Client: What surface does this nanobody cover on its target, the HMA domain-containing protein from a Nitrospinota bacterium?

Consultant: It covers a face formed by helices, adjoining loops and a little strand. The structures and binding changes here are all computed from modelled interfaces, not measured.

Client: These are the sequences, each numbered sequentially rather than by an antibody scheme.

Target: MAQTTIHIDGMTCGHCANWVSEALKKLDGVTSVSVSVGEKNALVEHDEEKVTEEMMVSAVEQAGYSVKSFE

Starting nanobody: QVQLQESGGGVVGPGGSLRLACAFSGRTVRLIFMAWFRQTPGEERDFVAAINWRLGFTSYGDFVEGRFTITRDNAKNTVNLQMNFLKPEDTADYYCAAHVRDDSGEYYDYWGQGTQVTVSS

This is the structural model for those sequences.
Amino acid sequence: MAQTTIHIDGMTCGHCANWVSEALKKLDGVTSVSVSVGEKNALVEHDEEKVTEEMMVSAVEQAGYSVKSFE
Amino acid sequence: QVQLQESGGGVVGPGGSLRLACAFSGRTVRLIFMAWFRQTPGEERDFVAAINWRLGFTSYGDFVEGRFTITRDNAKNTVNLQMNFLKPEDTADYYCAAHVRDDSGEYYDYWGQGTQVTVSS
Repeated sequence: MAQTTIHIDGMTCGHCANWVSEALKKLDGVTSVSVSVGEKNALVEHDEEKVTEEMMVSAVEQAGYSVKSFE
Repeated sequence: QVQLQESGGGVVGPGGSLRLACAFSGRTVRLIFMAWFRQTPGEERDFVAAINWRLGFTSYGDFVEGRFTITRDNAKNTVNLQMNFLKPEDTADYYCAAHVRDDSGEYYDYWGQGTQVTVSS
């Protein structure tokens, strides 16, 4: 299990954060997601073998927001 | 140029139903989500409902309590708000809003003109 922090641009409200969370949770191998509008990030716990950074970028981008970086 | 056109407001008795619609038009922008807000005179706009355009996820204000349903028609760029079991306190101007991202990656909010919903007691 790994923990990844994703820095996200464009989340302006709680609905935005919730939808990013829902998109990330749909990835097979994600066990928890915590999204913060104030911190402009998502904290994702996941299986490293199932969930790649590319998959997480795609999920955030499909919700309509931009990934700026990873920690 | 982004434009929003609401329709479907009107007068209804308590417990009645209305269906609002909002058509979005815009070029060179990506529609991120559409939403409904409402406002009574002298108050700030209250969040009613939103729907993520690509993914279809929804969110509702607490006062909705399962009475309203937001849906989208991607082909027509239209959102609908089905309002059931209407109460006098639902009386307000209802505004459609769109959150978009332009070609440069900037985000903007656009608002419609509003449509009045009146629930007479």

Where do they meet?

Consultant: The binder's Phe33, Ala50, Asn52 and Phe57 surround the target's Trp19, while its Phe47 and Ser59 meet His15. Its CDR3 reaches the target's Gly10 and Gly64 to Ser66.

Client: With this as the current lead, what do the binder mutations Phe33Leu, Leu55Tyr and Ser59Thr do?

Consultant: Predicted binding is weaker. The original residues contact the target's Trp19, Gln62 and Ala63, and His15, respectively. The mutant has no reliable pose, so the cause is unclear.

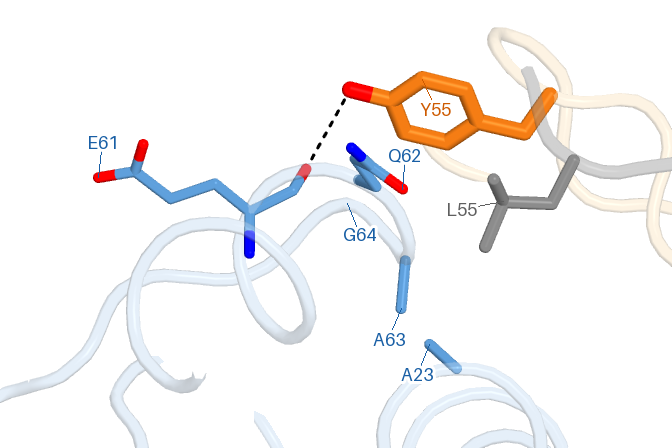
Leu55Tyr near the target's Gln62 and Ala63, with old side chains gray, new ones orange and target residues blue. The close-ups each come from a single predicted structure, whose polar contacts are dashed; only those that persist from model to model count as bonds in the text.

Client: What about Arg54Gly with Leu55Gln in CDR2?

Consultant: The modelled interaction gets weaker. Both original residues lie against the target's Gln62, and Leu55 also covers Ala63. Losing hydrocarbon surface may hurt, though the mutant's placement is uncertain.

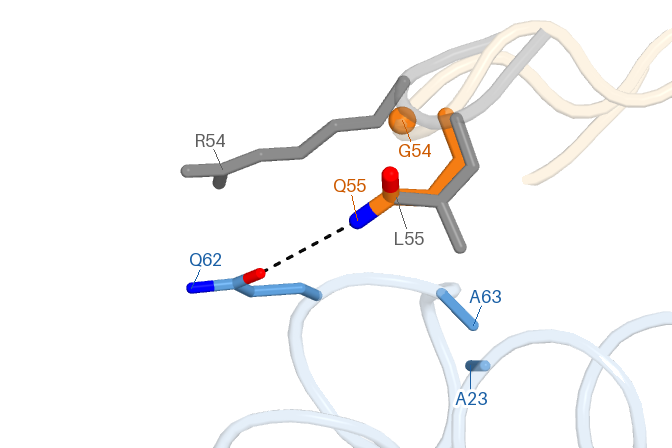
Arg54Gly and Leu55Gln near the target's Ala23, Gln62 and Ala63.

Client: And Leu55Ile, Phe57Arg and Arg101Leu?

Consultant: Predicted binding is far weaker, with no dependable pose. The mutant reshapes residue 55, removes a ring spanning the target's Trp19, Glu22, Ala23 and Lys26, and drops the side chain bonded to Ser66. Any could contribute.

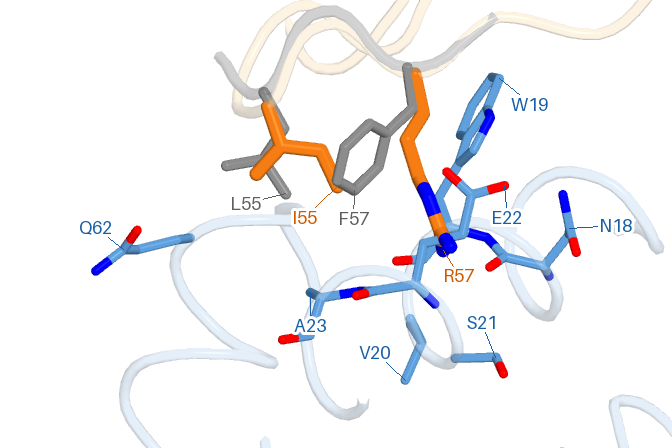
Phe57Arg and Leu55Ile, overlaid on the earlier pose near the target's Trp19, Glu22, Ala23 and Gln62.

Client: Arg54Gln alone?

Consultant: Predicted binding is essentially unchanged. Arginine rests on the target's Gln62, whereas glutamine only grazes it, so that contact seems dispensable.

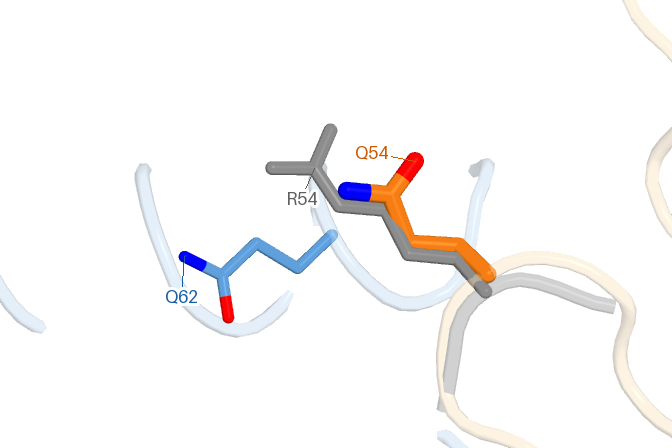
Arg54Gln beside the target's Gln62.

Client: How does Tyr107Lys in CDR3 fare?

Consultant: It weakens the modelled interaction. Tyrosine lies against the target's Gly10 and Tyr65 and hydrogen-bonds to the Gly64 backbone. Flexible lysine probably replaces a flat ring poorly, although its pose is unresolved.

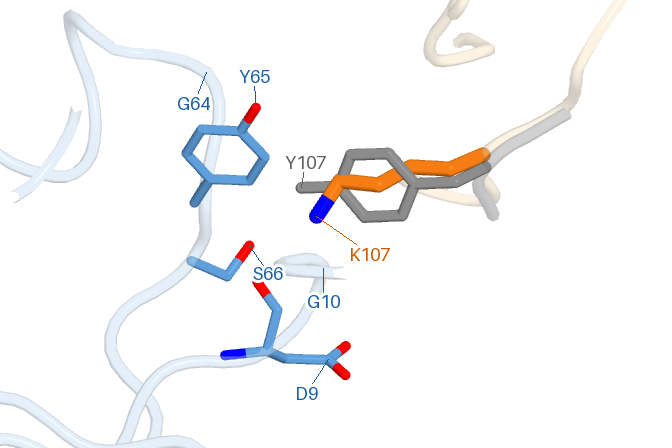
Tyr107Lys, overlaid on the earlier pose near the target's Gly10, Gly64 and Tyr65.

Client: Suppose we combine Arg54Tyr, Phe57Tyr and Ser59Gly.

Consultant: The modelled interaction stays about the same. Tyr54 contacts the target's Gly64 instead of Gln62, and Tyr57 hydrogen-bonds to Lys26, while Gly59 gives up the bond to His15. Gains and losses may cancel.

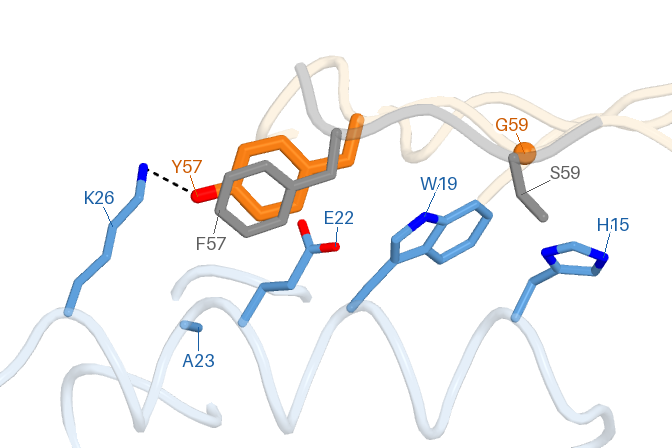
Phe57Tyr and Ser59Gly near the target's His15, Trp19 and Lys26.

Client: And Leu55Val with Phe57Tyr?

Consultant: Predicted binding hardly moves. The shorter valine scarcely reaches the target's Gln62 and Ala63, but Tyr57 keeps most of phenylalanine's contacts. The starting design remains the current lead.

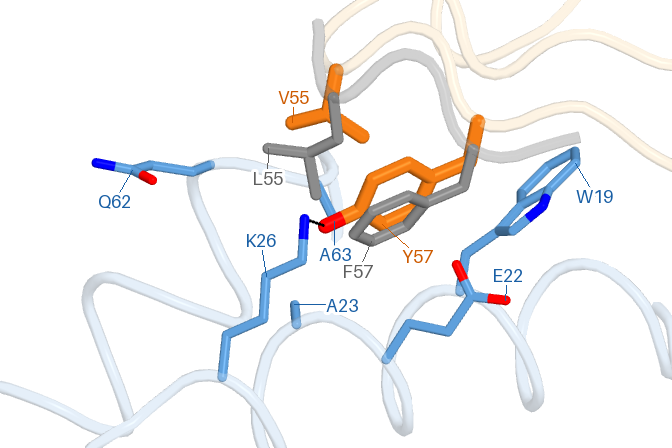
Phe57Tyr and Leu55Val near the target's Trp19, Lys26, Gln62 and Ala63.

Client: What happens with Asn52Leu and Thr58Leu in CDR2?

Consultant: Predicted binding is stronger, making this the current lead. Leu52 trades asparagine's hydrogen bond to the target's Ala63 backbone for packing against Ala63 and Tyr65, still touching Trp19. That greasy patch plausibly suits leucine. Residue 58 only brushes Trp19 either way, though the mutations aren't separated here.

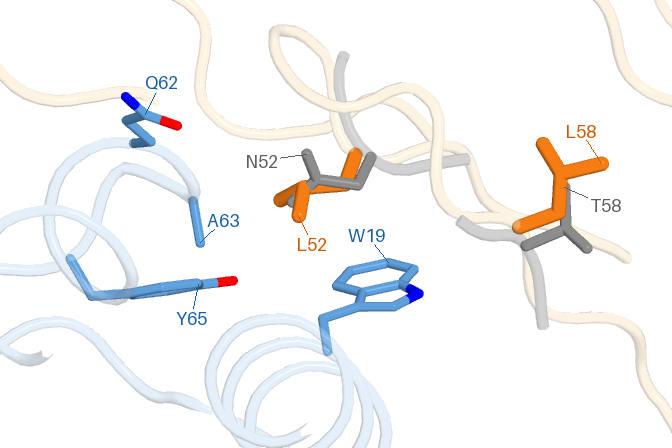
Asn52Leu and Thr58Leu near the target's Trp19, Ala63 and Tyr65.

Client: Adding Phe57Trp?

Consultant: The modelled interaction gets stronger, so the current lead takes it. Both rings touch the target's Trp19, Glu22, Ala23 and Lys26. The larger indole presumably covers that helix surface more fully.

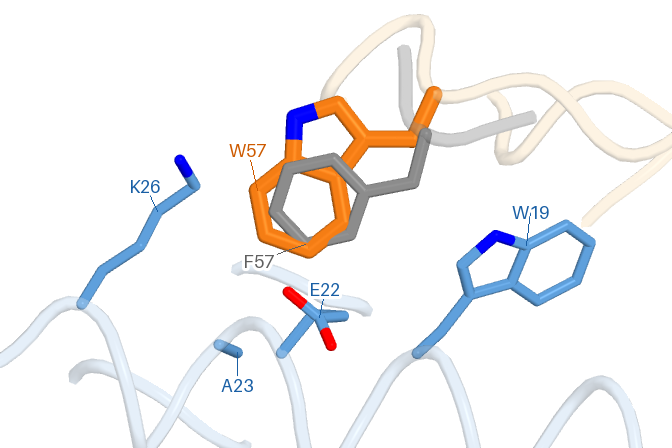
Phe57Trp against the target's Trp19, Glu22, Ala23 and Lys26.

Client: How about Leu52Tyr with Arg101Asn?

Consultant: Predicted binding becomes much weaker, and no convincing pose emerges. Tyrosine may crowd leucine's place between the target's Trp19 and Ala63, but the arginine bonded to Ser66 is gone too.

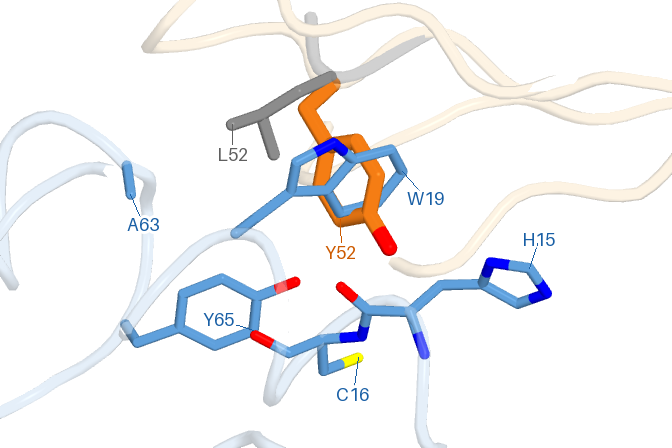
Leu52Tyr, overlaid on the earlier pose near the target's Trp19, Ala63 and Tyr65.

Client: Ser59Gln in CDR2 with His99Tyr in CDR3?

Consultant: Together they strengthen the modelled interaction and join the current lead. Serine bonds to the target's His15 side chain; the longer glutamine also bonds to its backbone and packs against His15 and Trp19. Tyr99 retains histidine's contacts with Gly10 and Thr12, adding a hydrogen bond to Thr12 and packing on Cys16. These gains apparently outweigh lost bonds to Ser66.

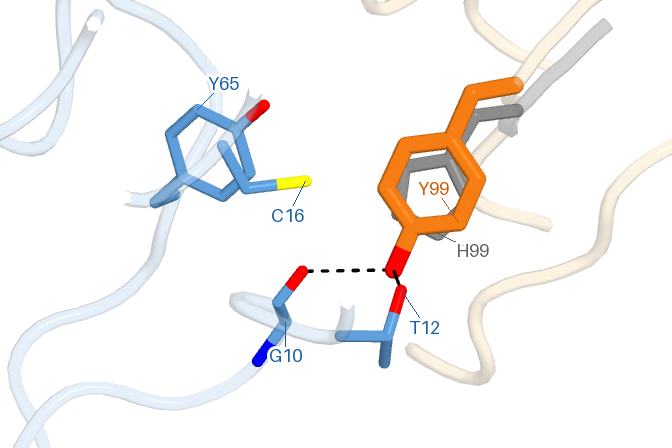
His99Tyr near the target's Gly10, Thr12 and Cys16.

Client: What if we make Leu58Thr and Asp109Tyr?

Consultant: Predicted binding is about level, so neither is kept. Tyr109 hydrogen-bonds to the target's Thr12, where aspartate had no lasting contact, but packing slips elsewhere. Residue 58 stays peripheral, suggesting that Leu52 drove the earlier gain.

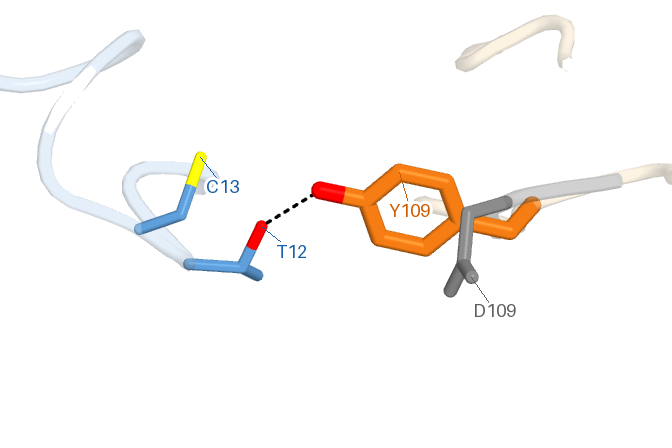
Asp109Tyr near the target's Thr12 and Cys13.

Client: Phe33Asn in CDR1 with Arg54Tyr?

Consultant: The modelled interaction gets far weaker. Asn33 still touches the target's Trp19 and adds a hydrogen bond to Tyr65, while Tyr54 loses hold of Gln62. Since an earlier mutant tolerated Tyr54, I suspect the loss of the ring beside Trp19.

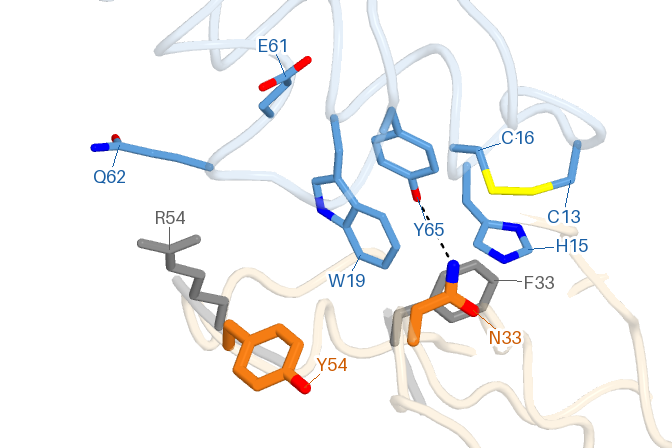
Phe33Asn and Arg54Tyr near the target's Trp19, Gln62 and Tyr65.

Client: And Trp57Val with Gln59Val?

Consultant: Much weaker binding is predicted, without a trustworthy pose. Small valines probably cannot reproduce tryptophan's coverage of the target helix or glutamine's hydrogen bonds to His15.

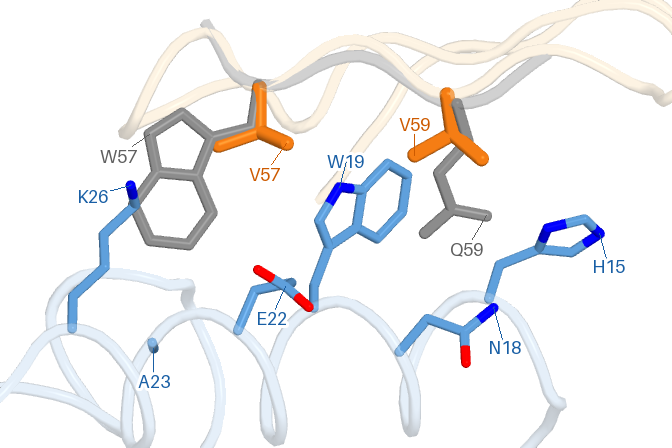
Trp57Val and Gln59Val, overlaid on the earlier pose near the target's His15, Trp19 and Lys26.

Client: What do Ile32Val, Tyr107Trp and Asp109Tyr do together?

Consultant: Predicted binding gets stronger, and this becomes the current lead. Val32 keeps isoleucine's contacts with the target's Gly64 and Tyr65. Trp107 swaps a bond to the Gly64 backbone for one to Asp9 and adds packing on Tyr65. Tyr109 bonds to Thr12 as Tyr99 lets go of it. The larger ring at 107 is a plausible contributor, but isn't tested alone.

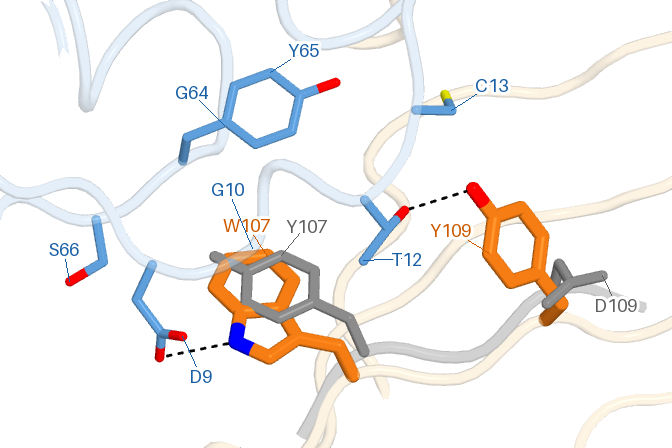
Tyr107Trp and Asp109Tyr near the target's Asp9, Gly10, Thr12 and Tyr65.

Client: Leu52Trp by itself?

Consultant: The modelled interaction is far weaker, and the pose uncertain. Leucine nestles against the target's Trp19 and Ala63, where an indole is probably too bulky.

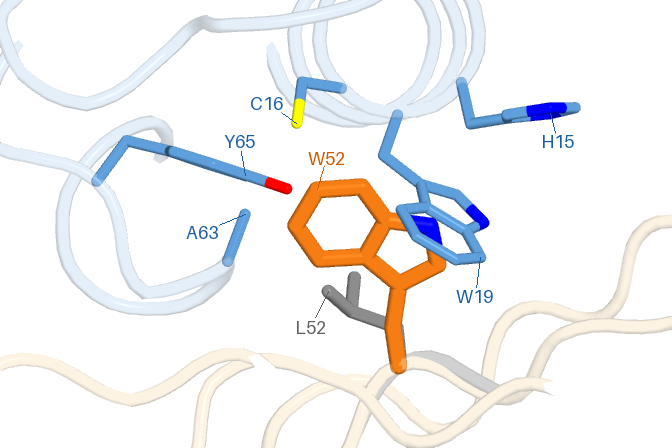
Leu52Trp, overlaid on the earlier pose near the target's Trp19, Ala63 and Tyr65.

Client: And Leu52Ile?

Consultant: Predicted binding is far weaker here too. Isoleucine touches the same target residues, Trp19 and Ala63, but the binder's Trp57 loses Trp19 and its Gln59 loses part of its grip on His15. Branching nearer the backbone may unsettle these neighbors.

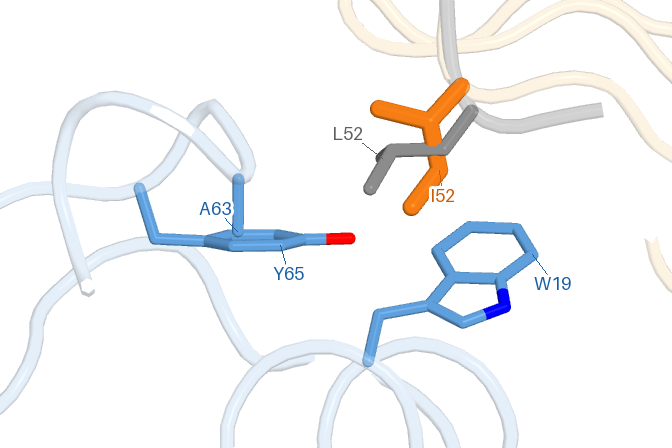
Leu52Ile beside the target's Trp19, Ala63 and Tyr65.

Client: What about Leu52Val, Leu55Met and Gln59Ile?

Consultant: The modelled interaction gets much weaker, with no credible pose. Valine branches like isoleucine, methionine replaces a leucine resting on the target's Gln62 and Ala63, and Ile59 cannot make glutamine's bonds to His15 and Asn18. Their individual effects are unknown.

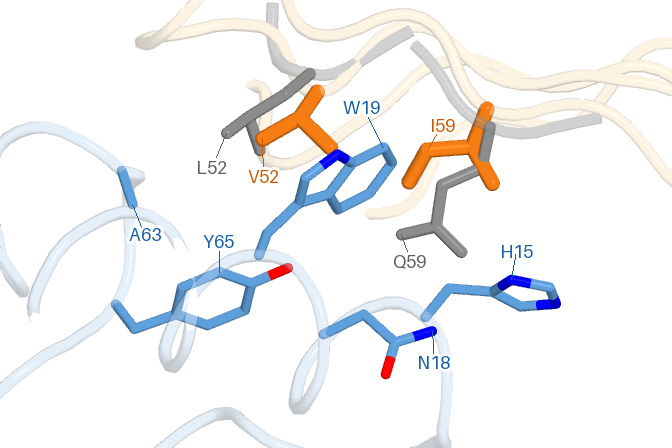
Gln59Ile and Leu52Val, overlaid on the earlier pose near the target's His15, Asn18, Trp19 and Ala63.

Client: Which design comes out best overall?

Consultant: The current lead, carrying Ile32Val, Asn52Leu, Phe57Trp, Thr58Leu, Ser59Gln, His99Tyr, Tyr107Trp and Asp109Tyr. Its predicted binding is far stronger than the starting design's, and its interface is modelled with confidence.

Final nanobody: QVQLQESGGGVVGPGGSLRLACAFSGRTVRLVFMAWFRQTPGEERDFVAAILWRLGWLQYGDFVEGRFTITRDNAKNTVNLQMNFLKPEDTADYYCAAYVRDDSGEWYYYWGQGTQVTVSS

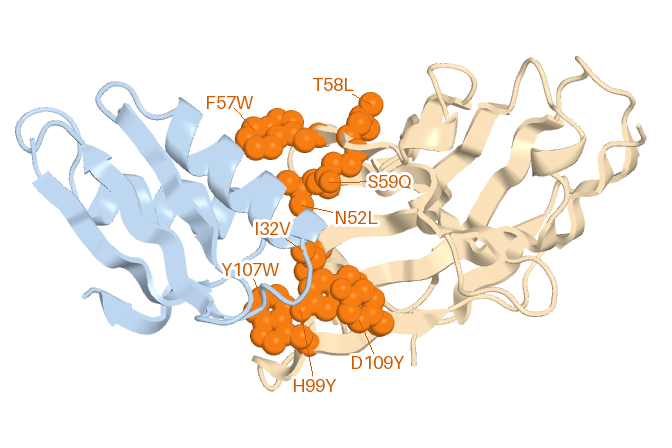
The whole final complex, with the target pale blue, the binder pale orange and changed side chains as orange spheres.

Client: So what does this target want from a binder?

Consultant: The predictions favor enclosing the target's Trp19 with the binder's Phe33, Leu52 and Trp57, the last extending along the helix to Lys26. They favor glutamine at binder position 59, bonding to the target's His15 and Asn18, and aromatics at 99, 107 and 109 facing the target's Asp9, Gly10 and Thr12. Binder positions 54 and 58 appear more forgiving.

They argue against bulky rings or beta-branched side chains at 52 and against lysine at 107. Less certainly, because those mutations come in combinations, they discourage removing the rings at 33 and 57 or putting branched hydrophobic residues at 59.